# A nanobody against a cupin domain: mutations along the interface

A glutamate stands out in this binding site, a negative charge on a loop that leads into a hydrophobic strand. The target is a cupin type-1 domain-containing protein from fabids, possibly one domain of a longer chain, and the binder is a 123-residue nanobody. All structures and binding effects described here are computed, and none is measured.

Target sequence: MIWFYGAVTCASLHVGEIRPGKLRGNHRHHDCNETFVIWGAATKFRLENNEVADNGYAEVTIGKDEVAVAASPSHKAHALINVDPIRSTFIIGCQDSVISYNASSSDFNVWKDL

Starting nanobody: QVQLVESGGGLVQAGGSLRLSCAASGRTSSLLSMAWFRQAPGKEREFVAAVTLAGSTEYADSVKGRFTISRDNAKNTVFLQMNSLKPEDTAVYYCAASHIVTRRFLPDRFAYWGQGTQVTVSS

Predicted structure:
């Protein structure tokens, strides 16, 4: 049994499925932090990071038998990439504020290779 | 920007104790886990202990019962209390932080690293 106790502010909650070979994200939110619970399939979590990687991001691969909690802070681009040939990735996502529709609140299509 | 600065290393005799500190600065609110790793000369960097934002802890078998990790979330500081030190604990100790919590505490899961602090345990 895995327990996810802690302070997770959640003003907006969403549930998703990422089919084999598909991705979610590749964008940057300016108005909120996101937290994801991720499971079901081999999945890469990519997060913008200009400090520790030559190409401005880091990736972690979450195995098909793992459950992971991942944080995507505001102003950092993220993507969840299902690299499993068969299984779907499932996510529960929480945003800590309701996204504003005044002016652009997000940047899209951040990484060209995706 | 996240910066991690370790302190508290030094020379100690076997059986002694040290307390390491790691101060995190910058955009730290999304650091879901923090950990200590260590690297002895000629060896690979190995996991020592980890603590999550929620307070869950994990330890390498070699330090369990002797080392205690703790976290002050208000100060974004992680501590490693090291008791009953042995010469084989001699290493550079690195603080690390991650946006991810999993059950596998591998170095590639941690995006941020300190510069390290030397711990030397004399026999």
């Amino acid at each position: 049994m895995i327990w996810f106790y802690g302070a997770v502010t959640c003003a907006s909650l969403h549930v998703g499925e990422i089919r084999p070979g598909k991705l979610r994200g590749n964008h940057r939110h300016h108005d909120c932090n996101e937290t994801f619970v991720i499971w079901g399939a081999a999945t890469k979590f990519r997060l913008e990071n200009n400090e520790v990687a030559d190409n401005g991001y880091a990736e972690v691969t979450i195995g098909k038998d793992e459950v992971a909690v991942a944080a995507s802070p505001s102003h950092k681009a993220h993507a969840l990439i299902n690299v499993d040939p068969i299984r779907s990735t499932f996510i529960i996502g929480c945003q800590d504020s309701v996204i504003s529709y005044n002016a652009s609140s997000s940047d899209f299509n951040v990484w060209k290779d995706l | 920007q996240v910066q991690l600065v370790e302190s508290g290393g030094g020379l100690v005799q076997a059986g002694g104790s040290l307390r390491l500190s790691c101060a995190a600065s910058g955009r730290t609110s999304s650091l879901l886990s923090m950990a200590w790793f260590r690297q002895a000369p000629g060896k690979e960097r190995e996991f020592v202990a980890a603590v999550t934002l929620a307070g869950s802890t994990e330890y390498a078998d070699s330090v369990k019962g002797r080392f205690t990790i703790s976290r002050d979330n208000a100060k974004n500081t992680v501590f490693l209390q090291m008791n009953s030190l042995k010469p084989e604990d001699t290493a550079v100790y690195y603080c690390a932080a991650s946006h991810i919590v999993t059950r596998r505490f591998l170095p590639d899961r941690f995006a941020y690293w300190g510069q390290g602090t030397q711990v030397t345990v004399s026999s």

Numbering runs sequentially along each chain and follows no antibody scheme. In the starting model, Arg104 and Arg109 of the binder's CDR3 loop form salt bridges with that glutamate, target Glu66. Binder His99 and Val101 pair through their backbones with Ala71 and Val69 of the target strand, which Leu32 of CDR1 also covers. Each design mutates the parent, meaning the best binder so far, and is compared with it.

## Around target Glu66

Grafting R27H+R109M onto the parent loosens its predicted grip. In CDR1, Arg27 hydrogen-bonds to target Ser74, whereas histidine only grazes target His75. Methionine at 109 still rests on target Val60 but gives up the salt bridge to Glu66 and a hydrogen bond to the Thr61 backbone. Both mutations remove polar contacts, so their shares of the loss cannot be separated.

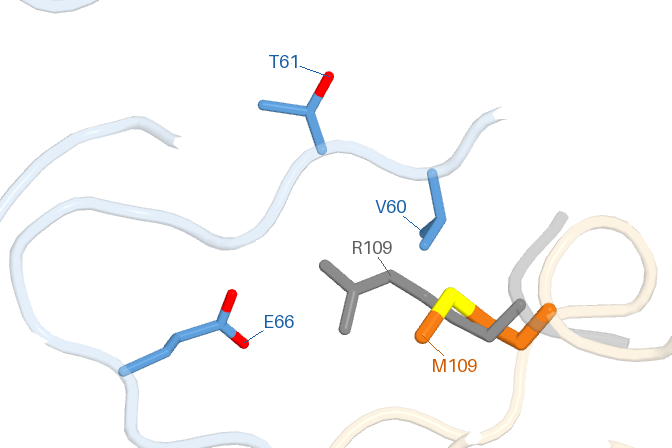
R109M beside target Val60, Thr61 and Glu66, with the old side chain gray, the new one orange and target residues blue. These views use one predicted model apiece and draw its polar contacts as dashes; the text follows the consensus of the predictions, so the two can differ.

If T102S is tested, it should come out ahead of the parent. Threonine at this CDR3 position lies against target Ala68. Serine keeps that contact and also packs against and hydrogen-bonds to Glu66, while binder Val101 settles onto target Val69. Losing the methyl group probably lets the hydroxyl turn toward the carboxylate. T102S is carried forward.

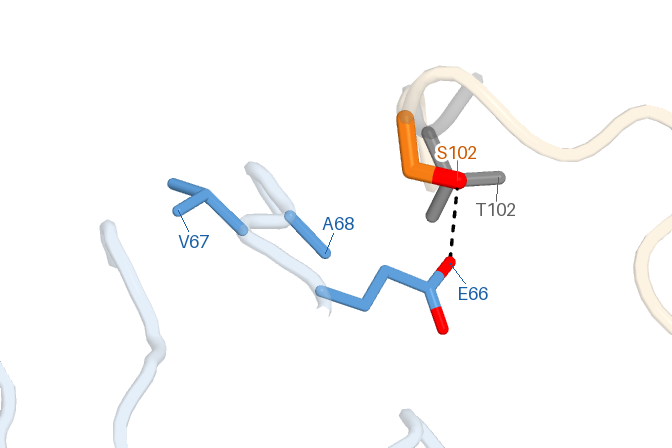
T102S with target Glu66, Val67 and Ala68.

## The target strand and the N-terminal segment

Checked in silico, L32W looks like a large downgrade. Leucine covers target Val69, Ala70 and Ala71. Tryptophan leaves Ala70 and spreads to Tyr5, Gly6, Val8 and Thr35, while binder Ser30 loses its packing on target Pro73 and binder Ser102 its packing on Glu66. The bulky ring seems to reach more surface at the cost of unseating its neighbours.

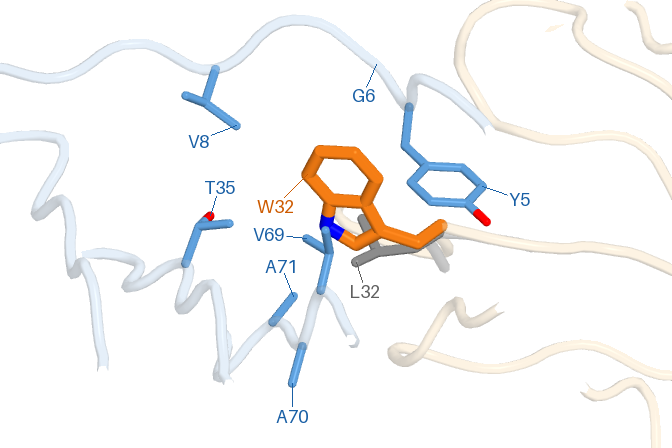
L32W among target Tyr5, Gly6, Val8, Thr35 and Val69 to Ala71.

With A54L, in CDR2, predicted binding worsens. Alanine only brushes target Tyr5, and leucine only brushes Ala7. The larger side chain finds no real packing, though these faint contacts do not explain why it does harm.

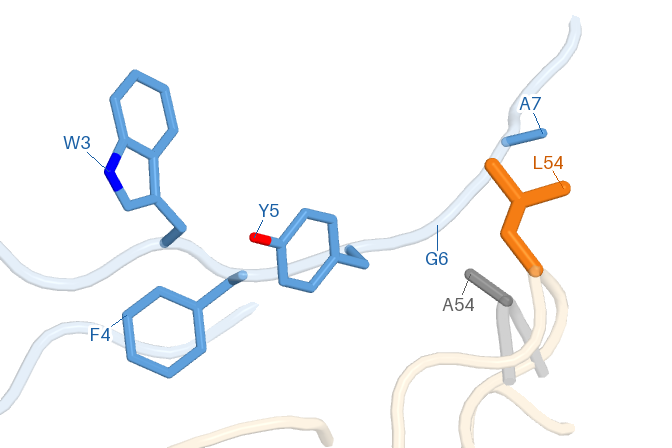
A54L near target residues Trp3 to Ala7.

Introducing L32I+S102T greatly loosens the modelled grip. Isoleucine touches the same target residues as leucine, but restoring threonine removes the hydrogen bond to Glu66. Packing also lapses between binder His99 and target Pro73, binder Val101 and target Val69, and binder Arg109 and target Val60. The reversion probably contributes, and the branched isoleucine may add to the loss, but it is not tested alone.

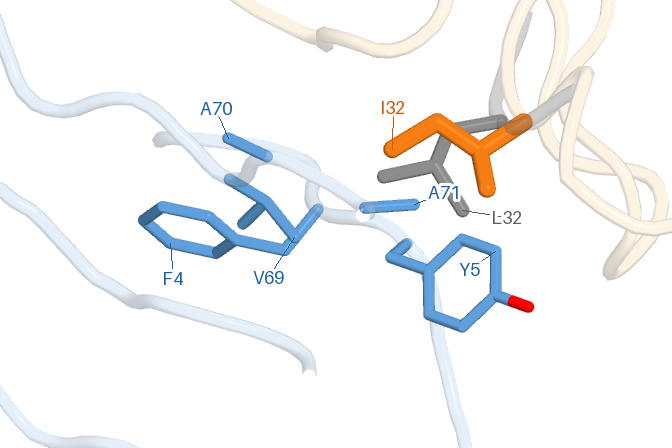
L32I with target Phe4, Tyr5 and Val69 to Ala71.

R103L is expected to fall behind the parent. This CDR3 arginine has no stable target contact in the parent model, and leucine makes only a glancing one with target Ile2. The contacts leave the loss unexplained.

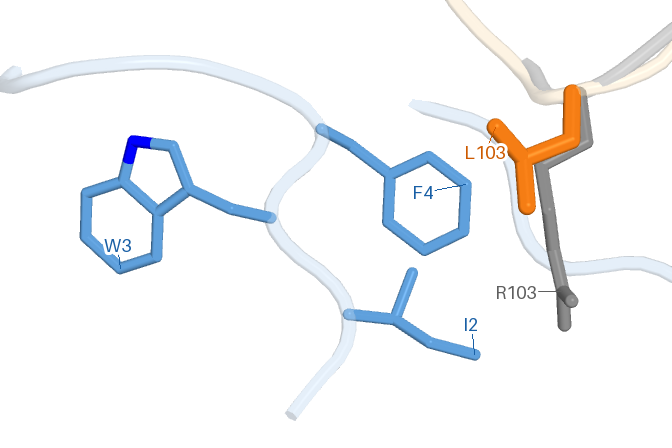
R103L near target Ile2, Trp3 and Phe4.

In silico, T52S looks like a wash. Neither threonine nor serine at this CDR2 position holds a contact with the target, so the methyl group appears to matter little. The parent is retained.

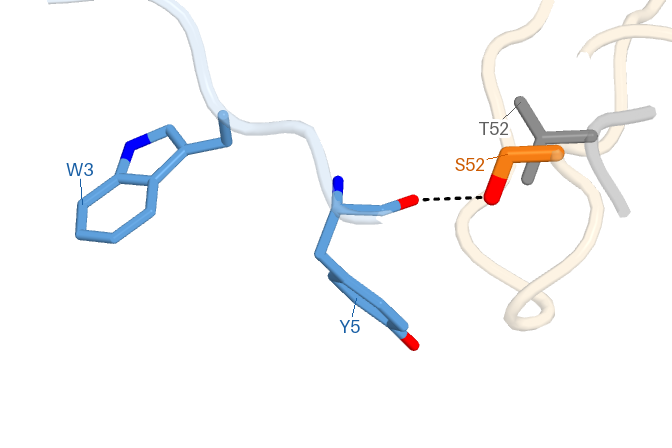
T52S with target Trp3 and Tyr5.

## The patch at target Leu47 and Pro73, and the surrounding loops

For H99N, the prediction is weaker binding. Histidine packs against target Leu47 and Pro73 while its backbone hydrogen-bonds to Ala71. Asparagine preserves the backbone bond and the Leu47 contact but loses Pro73. Proline packs well against aromatic rings, and a small amide is probably a poor substitute.

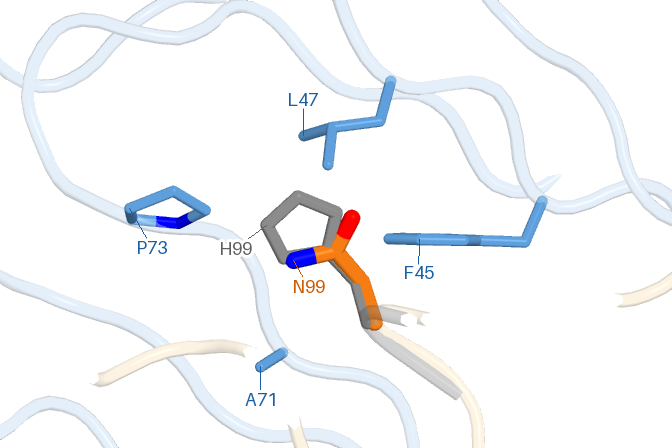
H99N with target Phe45, Leu47, Ala71 and Pro73.

Placing F105I in the parent leaves its computed grip about the same. This CDR3 position makes no lasting target contact as either phenylalanine or isoleucine, consistent with a hydrophobic side chain that plays little direct part in binding.

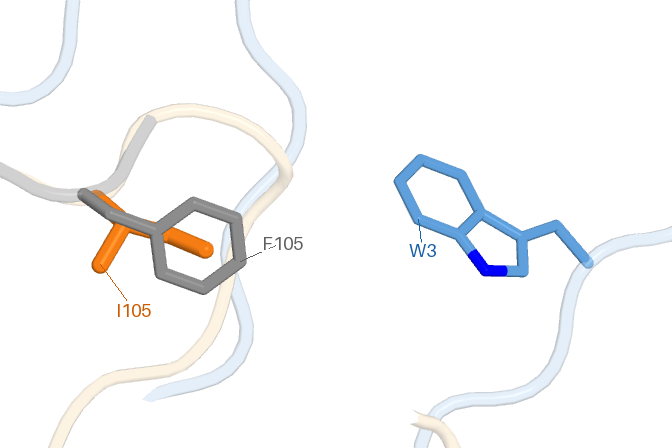
F105I with target Trp3.

If tested, H99L should come out far behind the parent. Leucine keeps the backbone bond to target Ala71 and packs against that residue, but loses both Leu47 and Pro73. Hydrophobicity alone evidently does not serve here, and the flat shape of a ring may be what spans the patch.

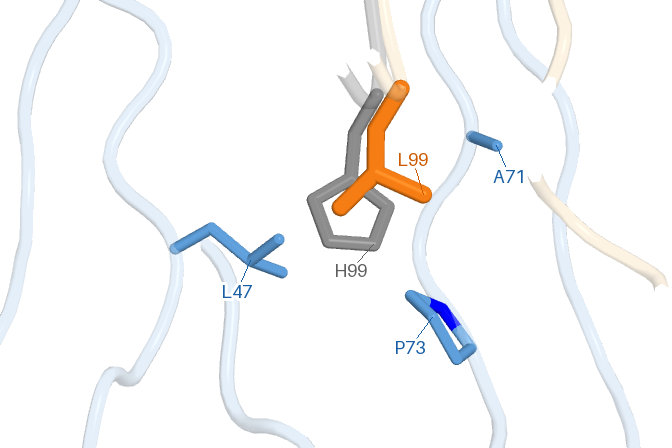
H99L with target Leu47, Ala71 and Pro73.

Modelled in the parent, L32F looks like a downgrade. Phenylalanine keeps leucine's contacts with target Val69 to Ala71 and adds Thr35. As with tryptophan, however, binder Ser30 and Ser102 lose their packing on target Pro73 and Glu66. The penalty is milder with the smaller ring, which suggests limited room at position 32.

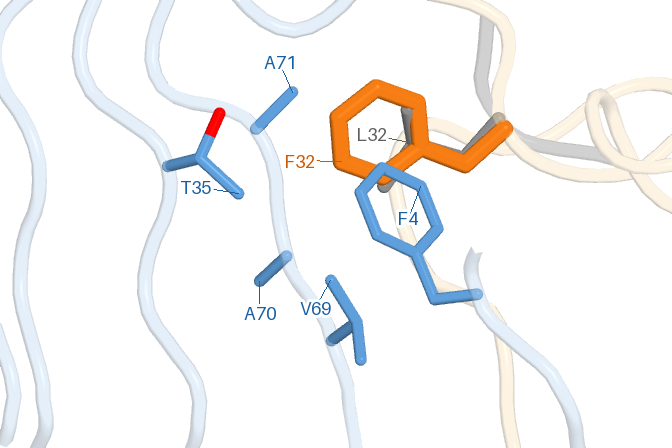
L32F with target Phe4, Thr35 and Val69 to Ala71.

With T57V, predicted binding holds. The mutation exchanges a hydroxyl for a methyl group in CDR2, where neither side chain engages the target, and it is not carried forward.

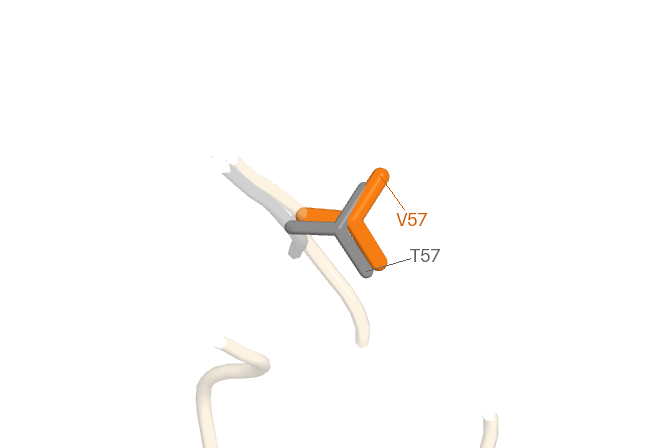
T57V, with no target residue near enough to be drawn.

Grafting S102R onto the parent sharply loosens its predicted grip. Serine fits against target Glu66 and Ala68, whereas the arginine design yields no reliable bound structure. A positive charge might seem suited to Glu66, but the long side chain probably cannot fit where even threonine does less well than serine.

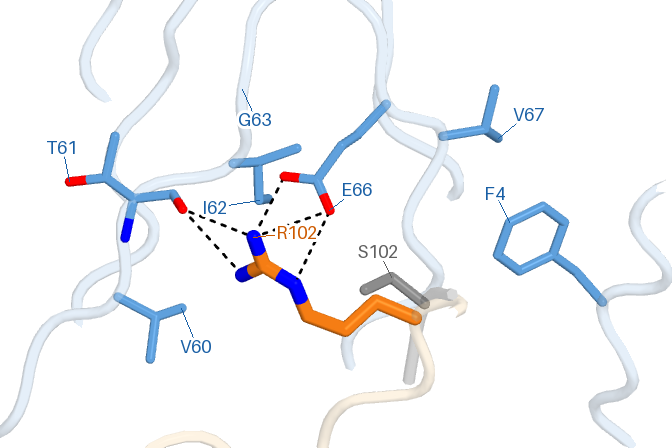
S102R with target Phe4, Val60 to Gly63, Glu66 and Val67.

H99Y is expected to outperform the parent. Tyrosine retains histidine's packing on target Leu47 and Pro73 and the backbone bond to Ala71, and now packs against Ala71 as well. Elsewhere, binder Glu58 meets target Trp3, and binder Val101 loses its packing on Val69. A larger ring plausibly covers the patch more fully, in keeping with the losses for asparagine and leucine. H99Y joins T102S in the parent.

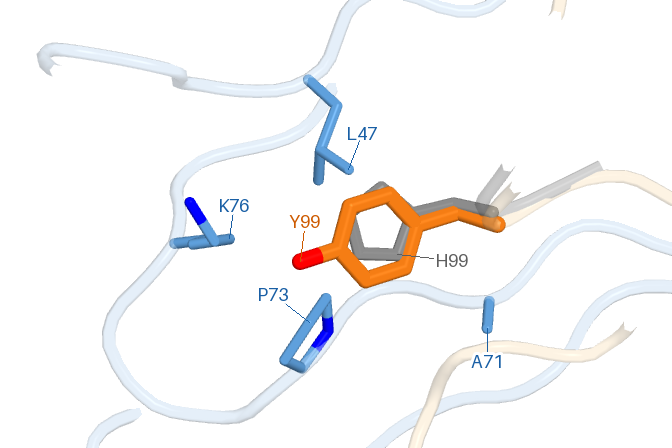
H99Y with target Leu47, Ala71, Pro73 and Lys76.

## CDR2 and CDR3 along the strand and its flanks

Checked by computation, S102F+D108V looks like a severe downgrade. In the parent, Ser102 hydrogen-bonds to target Glu66, and Asp108, also in CDR3, lies just within reach of target Val60. The double mutant cannot be placed on the target with confidence. Crowding at 102 would fit the arginine result, but a contribution from Val108 cannot be excluded.

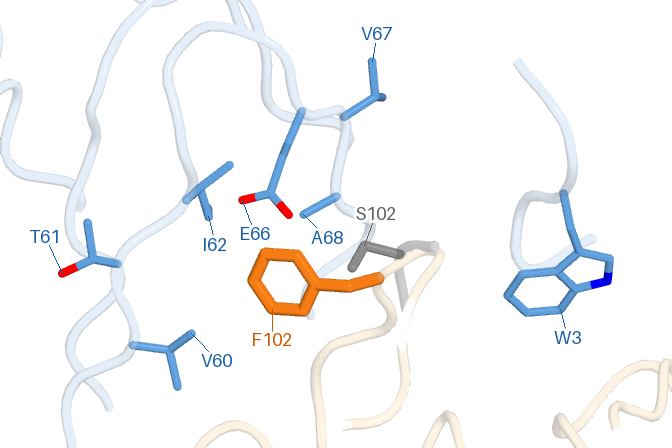
S102F with target Trp3, Val60 to Ile62 and Glu66 to Ala68.

With L53W+A54G, predicted binding improves. Leucine at 53 scarcely reaches target Ala7, whereas tryptophan packs on Gly6 and Val69 and hydrogen-bonds to the Ala7 backbone. Glycine at 54 trades alanine's packing on Gly6 for light contact with Tyr5 and Gly6. Binder Tyr99 gains target Lys76 and binder Val101 regains Val69, while the contact of binder Glu58 with Trp3 disappears. The indole appears to bridge the target's N-terminal segment and its strand, perhaps using room freed by glycine, but neither mutation is tested alone. Both are carried forward.

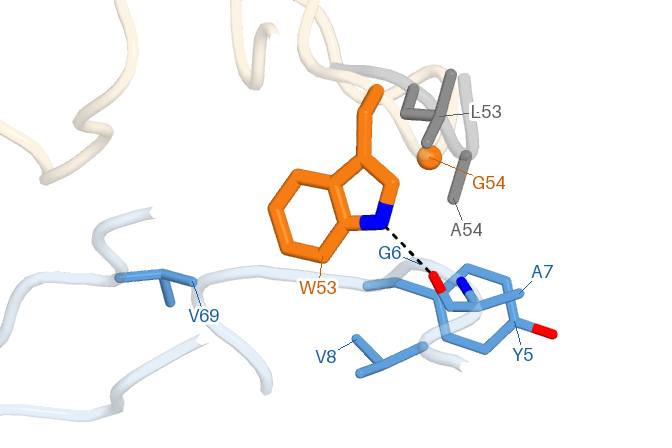
L53W+A54G with target Tyr5 to Val8 and Val69.

Adding Y99W+S102D greatly weakens the modelled grip. The parent's contacts from Tyr99 to the Leu47 and Pro73 patch, and from Ser102 to Glu66, give way to a complex with no dependable arrangement. Aspartate would put a negative charge beside target Glu66, and tryptophan may be too large for the patch. Either or both could be responsible.

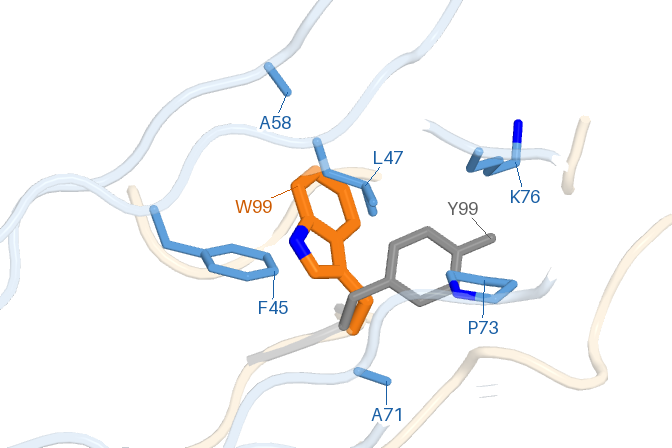
Y99W with target Phe45, Leu47, Ala58, Ala71, Pro73 and Lys76.

If R27N+D108Y is tested, it should finish level with the parent. Asparagine at 27 loses arginine's hydrogen bonding to target Ser74. Tyrosine at 108 turns a marginal contact with target Val60 into packing and hydrogen-bonds to the Thr61 backbone, while binder Trp53 extends to target Tyr5 and Val8. A loss and a gain may cancel, or both may be small. The parent is kept.

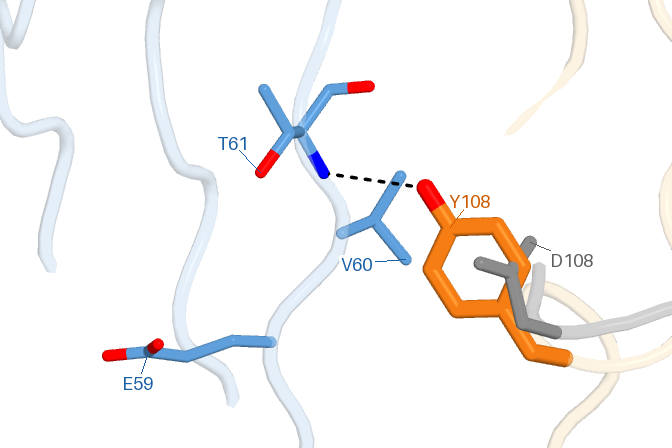
D108Y with target Glu59, Val60 and Thr61.

In silico, Y99K looks like a major downgrade. Tyrosine lies against target Leu47, Ala71, Pro73 and Lys76, but with lysine no convincing bound structure emerges. A flexible, charged chain probably cannot replace the ring on this largely nonpolar patch, and it may be repelled by Lys76.

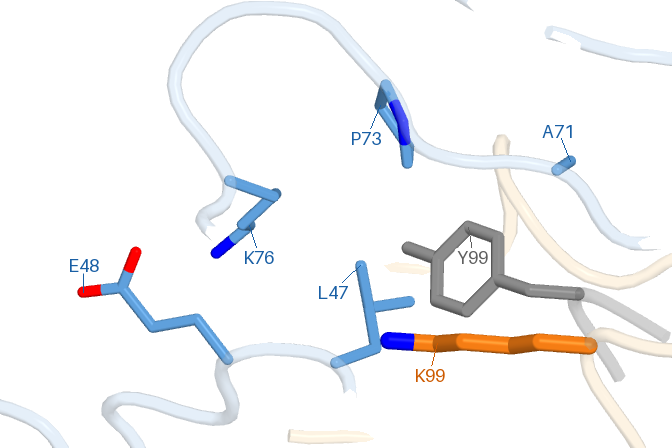
Y99K with target Leu47, Glu48, Ala71, Pro73 and Lys76.

## The resulting interface

The best design carries L53W+A54G+H99Y+T102S. It is predicted to bind far better than the starting nanobody, and its interface is modelled with confidence.

Final nanobody: QVQLVESGGGLVQAGGSLRLSCAASGRTSSLLSMAWFRQAPGKEREFVAAVTWGGSTEYADSVKGRFTISRDNAKNTVFLQMNSLKPEDTAVYYCAASYIVSRRFLPDRFAYWGQGTQVTVSS

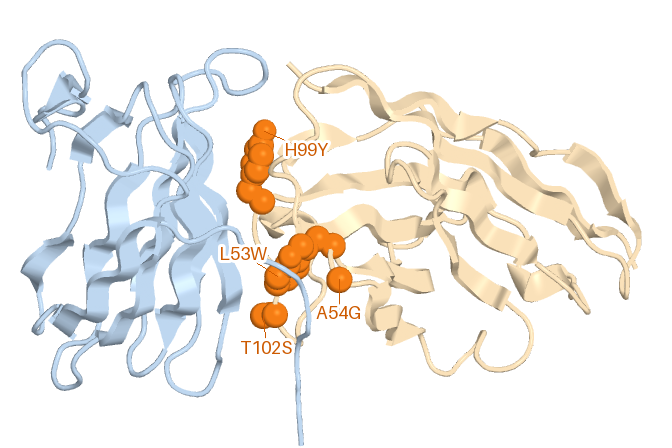
The final complex, with the target pale blue, the binder pale orange and side chains that differ from the start as orange spheres.

The predictions favor a CDR3 that pairs with the target strand through the backbones of binder residues 99 and 101, with hydrophobic Ile100 against target Ile62 and Ala68, and Val101 against target Phe4 and Val69. Binder position 99 does best with an aromatic ring, tyrosine above histidine, over target Leu47 and Pro73. Target Glu66 is best served by a small hydroxyl side chain, serine, at 102, with Arg104 and Arg109 supplying salt bridges.

Beside the strand, the models favor leucine at binder position 32 and the pairing of Trp53 with Gly54 against the target's N-terminal segment. Binder Arg103, which finally rests on target Trp3 and Phe4, is preferred to leucine. Binder Arg27 bonds to target Ser74, though its own contribution is unresolved, and positions 52, 57 and 105 tolerate the conservative changes tried.

The predictions argue against aromatic bulk at 32, leucine at 54, and asparagine, leucine or lysine at 99. They also disfavor arginine at 102, and probably any large or acidic side chain there. Touching more of the target is not enough when a mutation disturbs the contacts around it.